The target is transaldolase.

Target sequence: MQFTNQATIEIYADGADINDMREMAKLPEVTGFTTNPSLMKRAGVTNYLAFAKQVVAEFPSMPVSFEVFTQDPDQIKEEATILSSLGPNVYVKVPILSLDGQPNINLLRELSNQGIKLNVTAITTKEQVRWALDALNPEVPAIVSLFVGRVADTGVDPTSFVICSSAMSYRYPNVKLLWASTREVDNIRQAEQSGLDIITVPPTILQKWLSRRDMTPADVALDTVRGFEEDIQALGFSILDDVADPVK

Starting nanobody, numbered sequentially like the target: QVQLQESGGGLVAAGGSLRLSCAASGNIDSINTMGWYRQAPGKERELVASIGIFGGTNYADSVKGRFTISRDNAKNTVYLAMASLKPEDTAVYYCAAAAVDKKRRRRRRPDENYYWGQGTQVTVSS

This is the structural model for those sequences.
């Protein structure tokens, strides 16, 4: 029986390699893309605007998020206009804080009031979520990206942050909350159960999910034992051979 | 599903004018940004003009002062008035929109979808 339990959460692929993006776009589960500077560096991107134009040309029916690079508000406005103009599916990523730690609230409000669809990023506190929600024009679609893995990296349980953020977003029907900094496959389940709208998943975690999603936890034990056997065979030494041959 | 249909393209002499229109049809709940994009042979698709849900406009530098975008929200239609046309304006012009379909939702939030028309040829002869 094909159960109609479709995930209520959208899954975006997090990447900057055009070949990886082509493969991920073949997956019916993947409905959008996000990029970031670290992924672009790793992928060897050398011309950002050319890359962004290529992405929009190849994926015109999927939401895609591109980050602004500068820190000066006037330059950020120029970058956001250029990126937004690439297609109706573009969200412009702008961090919640400037480099000096001040909230980008006025910048976000100005851009959103111009009709630019924003992806407000690097949010790690409930107060920052409130700042973003208050700044955004309620008639303009937007994404608010919670850097949940970054919160968890401090040893703080992010559950309150995520659940409270979901509750705050109730009054903002044009805002989607996104789980970012995805660290493991189980984050997909956690994000959905918390009431978030989107999770962005890096390629390695997405591949892990696809290869294991039909396995039970019990199946994982056998798969693990088989993997150990392959590793042991590759090592080229053994306990019993070492006992029989005292040369160590 | 939402469909976009362009009309108004054709052949025109340099210095001439054309008016493109694009009607959105189908089971539409709302339409956000609408715009016109163009693609000349061997070149990448580029923005010509966009108009937001609040009427704010954005124009490519190459068309500022010559082209005017407008929308009629009651008809779900966007227009591009093109004046002082140049041979460099020759391209296929595509209508694009971000819109929410009225169909039943499977997610907590409305799903915005992105639509492109099939394109209309504009040819400007010297």

Every structure here is computed, and every verdict on binding is a prediction from a modelled interface, not a measurement.

What happens when the nanobody's CDR3 loop takes p.Arg106Tyr and p.Arg108Ile?

Result: The mutant is predicted to diminish binding, and it cannot be placed reliably on the target. In the starting design, our reference, Arg106 rests against target Gln6, while Arg108 hydrogen-bonds to target Ser169 and the Gly195 backbone and forms a salt bridge with Asp197. Isoleucine can supply none of these polar links, a plausible cost, though neither mutation is tested alone.

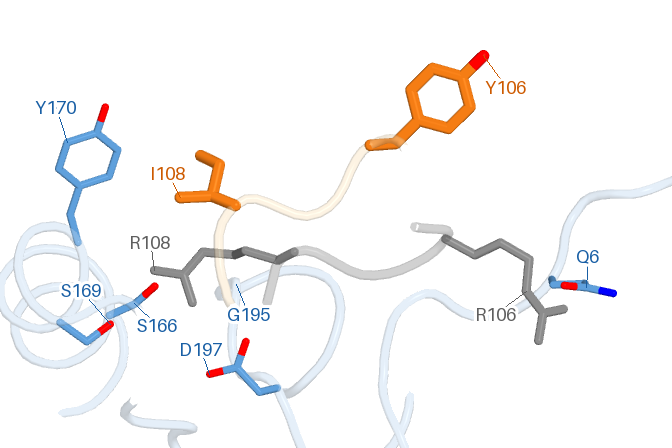
The p.Arg106Tyr and p.Arg108Ile mutant laid onto the reference pose near target Gln6, Ser169, Gly195 and Asp197, with old side chains gray, new ones orange and target residues blue. Dashes in these pictures mark polar contacts in a single prediction; the text counts only contacts that most of the models share.

What about p.Arg106Lys with p.Glu112Ala, both in CDR3?

Result: This pair is expected to diminish binding, again with an uncertain pose. Lysine keeps the positive charge at 106. Alanine removes the carboxylate through which Glu112 hydrogen-bonds to target Tyr91 and pairs with Lys117, making it the likelier cause.

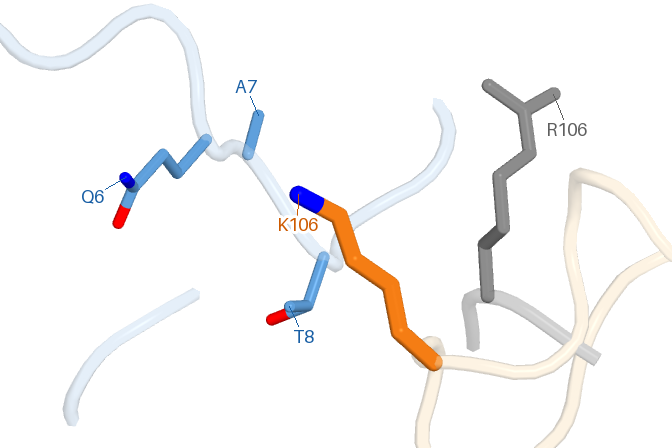
The p.Arg106Lys site with target Gln6, Ala7 and Thr8.

How does p.Pro110Glu, in the same loop, fare alone?

Result: It is predicted to diminish binding, and no dependable pose emerges. Pro110 only grazes target Pro173 and Lys176. Glutamate might seem a partner for that lysine, but it may crowd negative charge beside the binder's Asp111 and Glu112.

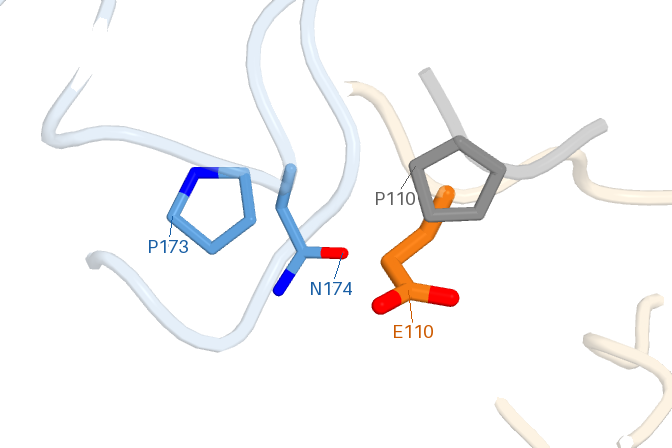
The p.Pro110Glu site with target Pro173 and Asn174.

Suppose p.Pro110Tyr comes with p.Gly56Ser in CDR2?

Result: Together they boost predicted binding and become the reference. Tyr110 hydrogen-bonds to target Tyr91, lies against Pro141, Asn174, Val175 and Lys176, and uses its backbone to bond with Pro173 and Lys176. Unlike proline, it offers a backbone NH and a broad ring. Ser56 merely brushes target Gln114, so tyrosine probably matters more, although it is not isolated.

Elsewhere, binder Ala98 reaches target Pro88, and Asp111 no longer sits close to the like-charged target Glu10. Binder Arg109 loses its bonds to the target's Ser169 and Tyr172 backbones.

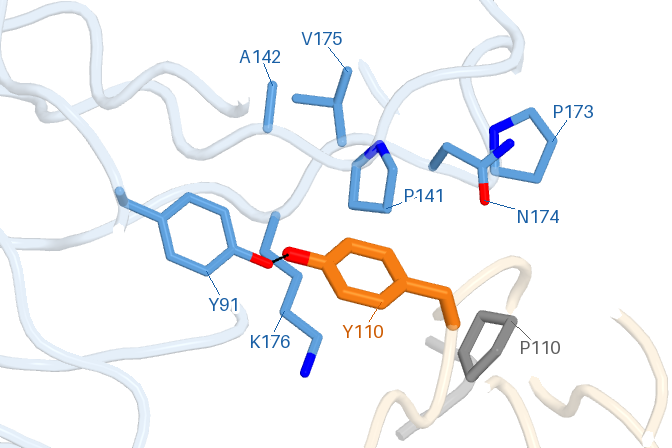
The p.Pro110Tyr site with target Tyr91, Pro141 and Pro173 through Lys176.

What follows from p.Arg106Ile and p.Arg109Gly in CDR3?

Result: Predicted binding diminishes sharply, and the pose is unresolved. Arg106 has no lasting contact in this reference, but Arg109 bonds to the target's Gly195 and Leu196 backbones and pairs with Asp197. Glycine removes that side chain and may also loosen the loop.

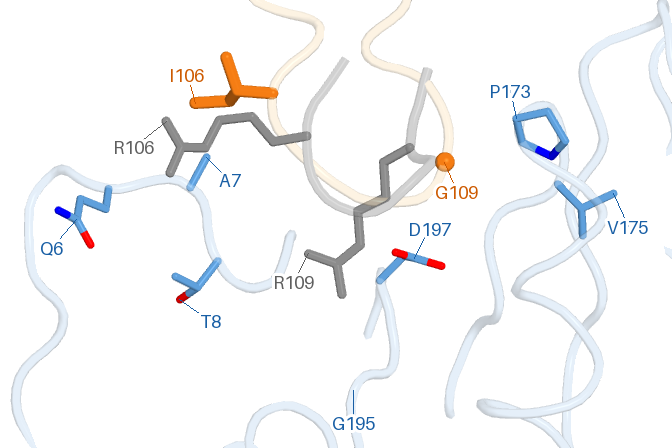
The p.Arg106Ile and p.Arg109Gly sites with target Gln6, Gly195 and Asp197.

And p.Ala97Tyr, at the base of CDR3, with p.Arg106Leu?

Result: These are predicted to diminish binding greatly, leaving no reliable placement. Ala97 just reaches target Pro88, and Arg106 has no steady partner, so lost contacts explain little. Tyrosine may be too bulky for the base of the loop.

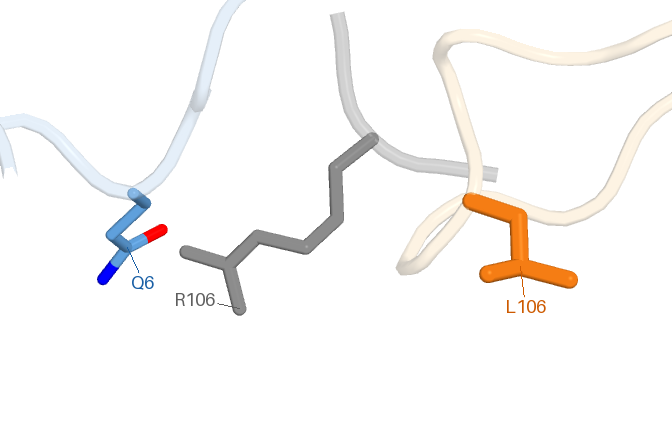
The p.Arg106Leu site near target Gln6, with the mutant laid onto the reference pose.

What does CDR3 make of p.Arg107Phe?

Result: The mutation is expected to diminish binding. Arg107 has no persistent contact, whereas phenylalanine settles against target Ala7 and Thr8. The contacts therefore do not explain the decline; touching more of the target is not automatically a gain.

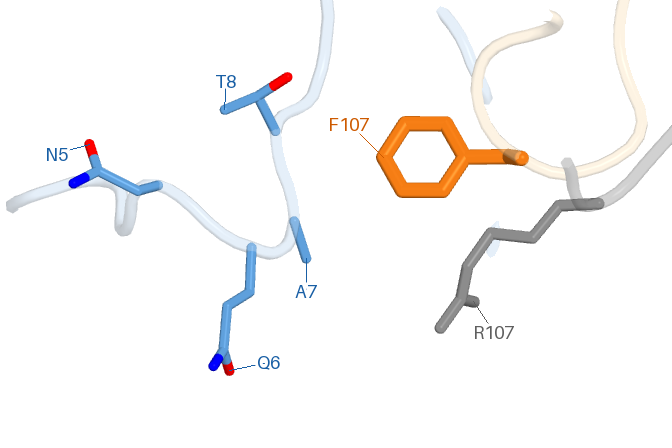
The p.Arg107Phe site with target Ala7 and Thr8.

Where do p.Phe54Leu in CDR2 and p.Lys102Arg in CDR3 lead?

Result: They are predicted to boost binding, and both are carried forward. Phe54 lies against target Asn113, Gly115, Asn137 and Val140, while the smaller leucine meets Glu139. Arg102 skims target Pro173 and Asn174, where lysine had no steady contact, and binder Trp116 loses its packing with target Pro60. These shifts offer no clear explanation, and the credit cannot be divided.

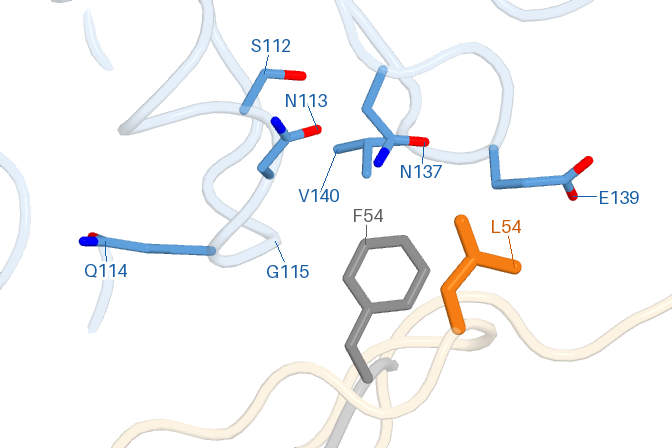
The p.Phe54Leu site with target Asn113, Gly115, Asn137, Glu139 and Val140.

How about p.Ile53Trp in CDR2 with p.Arg109Tyr?

Result: The combination diminishes predicted binding. Trp53 keeps isoleucine's contact with target Glu139 and adds Val140. Tyr109 hydrogen-bonds to target Glu10 and touches Lys176 and Asp197, but gives up arginine's salt bridge to Asp197 and bonds to Ser169 and Val175. Binder Tyr110 also loses its hold on target Asn174. These losses appear to outweigh the gains, which include a salt bridge from binder Arg102 to target Glu139.

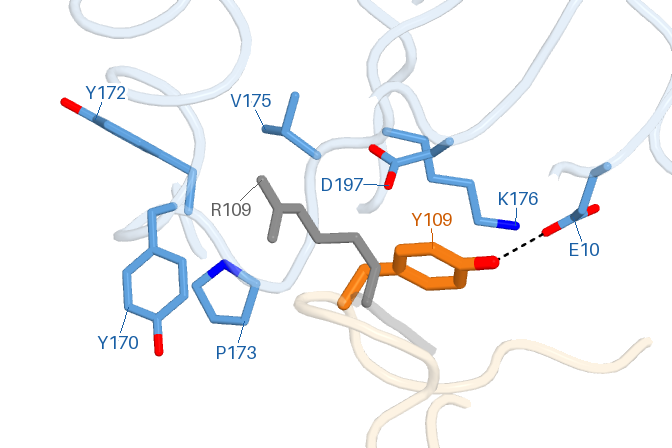
The p.Arg109Tyr site with target Glu10, Val175, Lys176 and Asp197.

What comes of p.Tyr114Ser, at the end of CDR3?

Result: This single mutation is predicted to diminish binding severely, with no trustworthy pose. Tyr114 spreads across target Ser61, Met62, Pro63, Pro88 and Asn89. Serine retains a hydroxyl but cannot cover that surface, suggesting that the ring is essential to the fit.

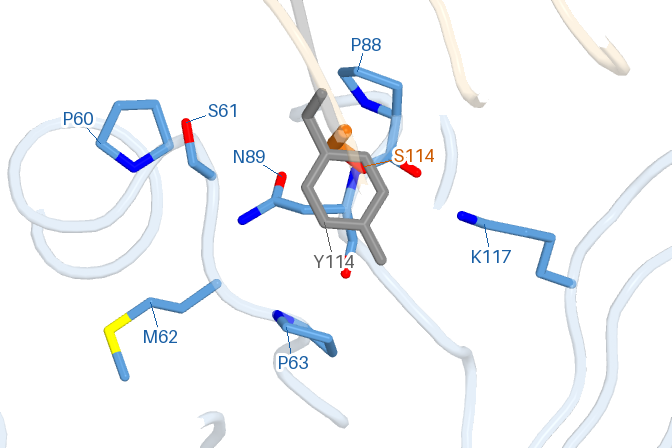
The p.Tyr114Ser site with target Ser61, Met62, Pro63, Pro88 and Asn89.

What if p.Arg106Lys is paired with p.Arg109Trp?

Result: The mutant is expected to diminish binding. Lys106 loses arginine's faint contact with target Ala7 and Thr8. Trp109 leans on target Lys176, which binder Tyr110 no longer rests against, and lacks arginine's bonds to Ser169, Val175 and Asp197. Ring packing seems a poor substitute for that polar network.

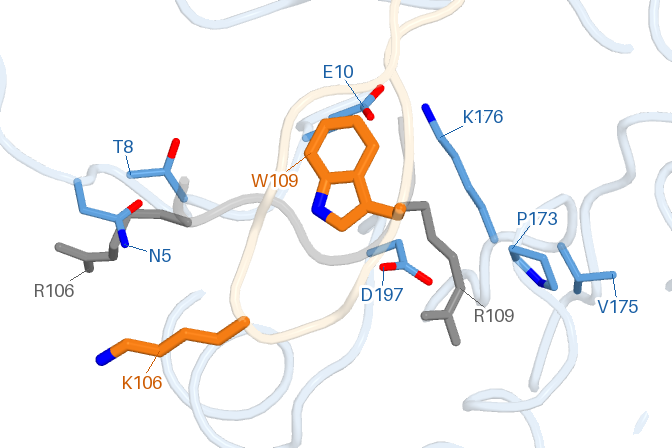
The p.Arg106Lys and p.Arg109Trp sites with target Thr8, Lys176 and Asp197.

How do p.Arg108Thr and p.Glu112Asp compare with the reference?

Result: They diminish predicted binding steeply, and the placement becomes uncertain. Arg108 here only skirts target Gly195, Leu196 and Asp197, while Glu112 engages target Tyr91 and Lys117. Aspartate preserves the charge but is one carbon shorter and may not reach. Threonine's removal of a positive charge could contribute too.

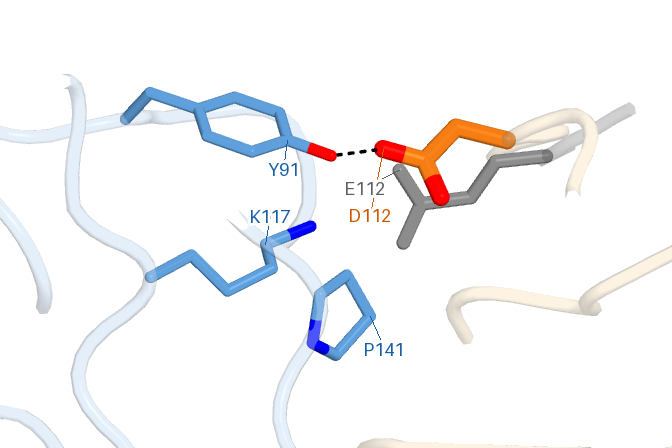
The p.Glu112Asp site with target Tyr91, Lys117 and Pro141.

And p.Arg108Thr alongside p.Arg109His?

Result: This is also predicted to diminish binding greatly, without a credible pose. Both arginines near target Asp197 are gone. Histidine, shorter and mostly neutral, is unlikely to reproduce Arg109's salt bridge or its bonds to target Ser169 and Val175.

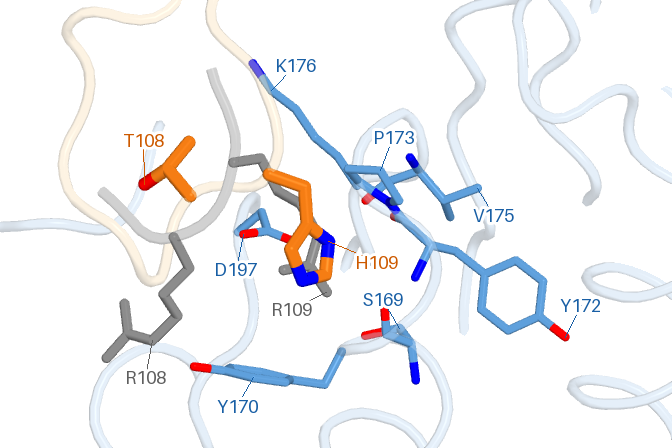
The p.Arg108Thr and p.Arg109His sites with target Ser169, Val175 and Asp197.

What is the effect of p.Lys103Leu in CDR3?

Result: It is predicted to diminish binding. Neither side chain makes steady contact with the target, though binder Tyr110 loses its hydrogen bond to the target's Asn174 backbone. Any effect is presumably indirect, perhaps through the loop's shape or charge.

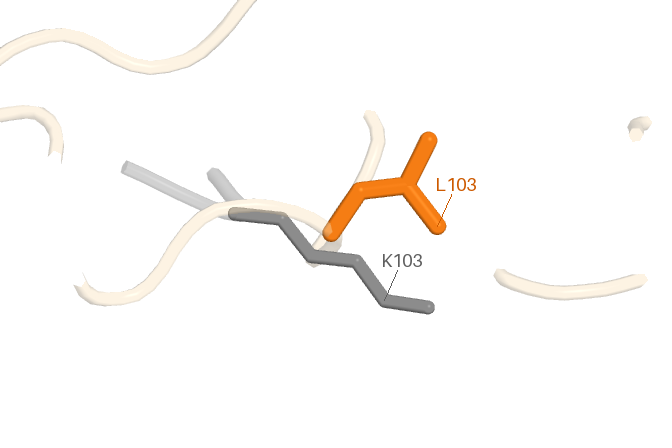
The p.Lys103Leu site, with no target residue close enough to draw.

What happens with p.Ala97Leu and p.Tyr110Val?

Result: Predicted binding diminishes markedly, and the mutant finds no settled position. Valine lacks the ring that Tyr110 lays along target Pro173, Asn174 and Lys176, and its branching may disturb the backbone bonding there. Leucine also adds bulk where Ala97 lightly meets target Pro88, so either could be responsible.

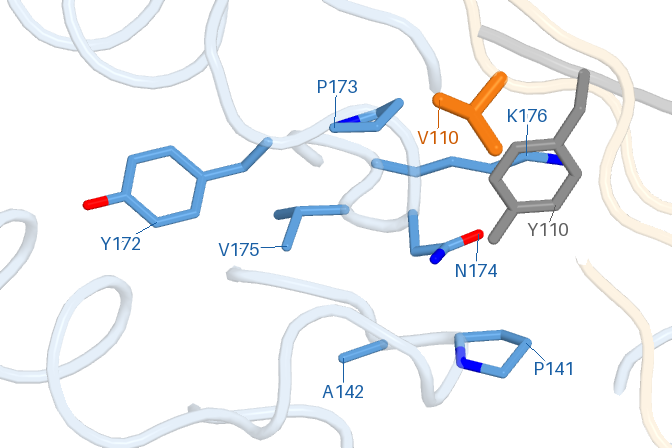
The p.Tyr110Val site with target Pro173, Asn174 and Lys176.

What about p.Thr33Glu, over in CDR1?

Result: It is predicted to boost binding greatly and joins the reference. Thr33 only grazes target Gly115, whereas the longer glutamate rests on Pro88. Binder Leu54 gains contact with target Asn137 and Val140, and binder Trp116 with target Pro60, suggesting better seating overall. Target Lys117 is nearby and may favor the negative charge, but no salt bridge to Glu33 appears. Binder Tyr110 loses its bond to target Asn174 here too, so that bond seems dispensable.

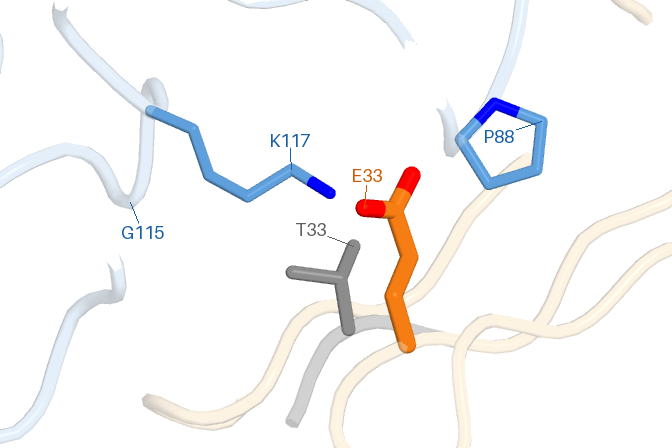
The p.Thr33Glu site with target Pro88, Gly115 and Lys117.

How does p.Ala97Leu fare with p.Tyr114Leu?

Result: The pair is expected to diminish binding drastically, with the pose in doubt. Leucine is hydrophobic but lacks the flat face that Tyr114 presents to target Ser61, Met62, Pro63, Pro88 and Asn89. That fits the serine result, although added bulk at binder position 97, beside target Pro88, may share the blame.

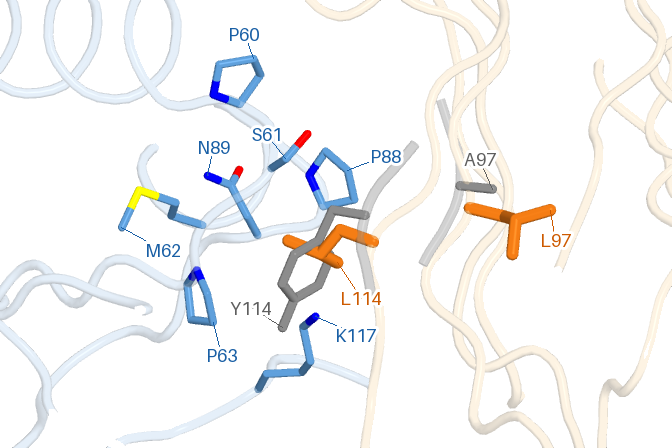
The p.Ala97Leu and p.Tyr114Leu sites with target Ser61, Met62, Pro63, Pro88 and Asn89.

The best design carries p.Thr33Glu, p.Phe54Leu, p.Gly56Ser, p.Lys102Arg and p.Pro110Tyr. It has a confidently modelled interface and is predicted to bind far better than the starting nanobody.

Final sequence: QVQLQESGGGLVAAGGSLRLSCAASGNIDSINEMGWYRQAPGKERELVASIGILGSTNYADSVKGRFTISRDNAKNTVYLAMASLKPEDTAVYYCAAAAVDRKRRRRRRYDENYYWGQGTQVTVSS

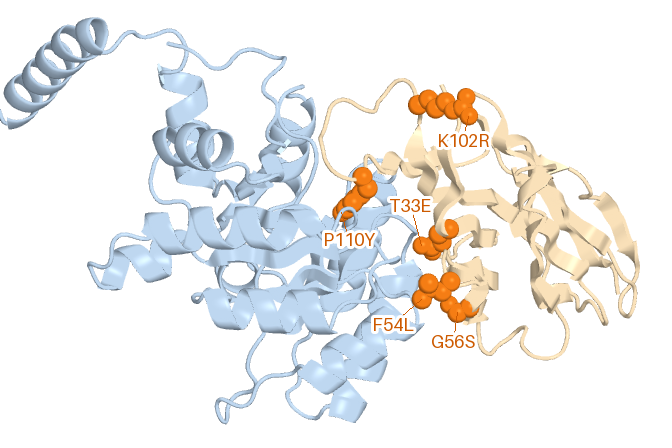
The final complex, with the target pale blue, the binder pale orange and side chains that differ from the start as orange spheres.

What, then, does this target want? The predictions favor close packing around its Pro60 to Pro63 and Pro88 loops, supplied by the binder's aromatic Tyr114, Trp116 and Tyr37, with Ala96 and Glu33. They favor long, positive side chains at binder positions 108 and 109, facing target Asp197 and Ser169. Binder position 110 suits tyrosine, lying along target Pro173 to Lys176, and position 112 suits a full-length glutamate reaching target Tyr91 and Lys117.

At the edges, binder Leu54 meets target Asn113, Asn137 and Val140, binder Ser56 bonds to the target's Gln114 backbone, and binder Glu44 pairs with target Lys53, though none is tested alone.

The predictions argue against shrinking binder Tyr114, making position 110 acidic, or putting hydrophobic residues at 103 and 107. On the less certain evidence of paired mutations, they also disfavor replacing Arg108 or Arg109, shortening Glu112 and enlarging Ala97.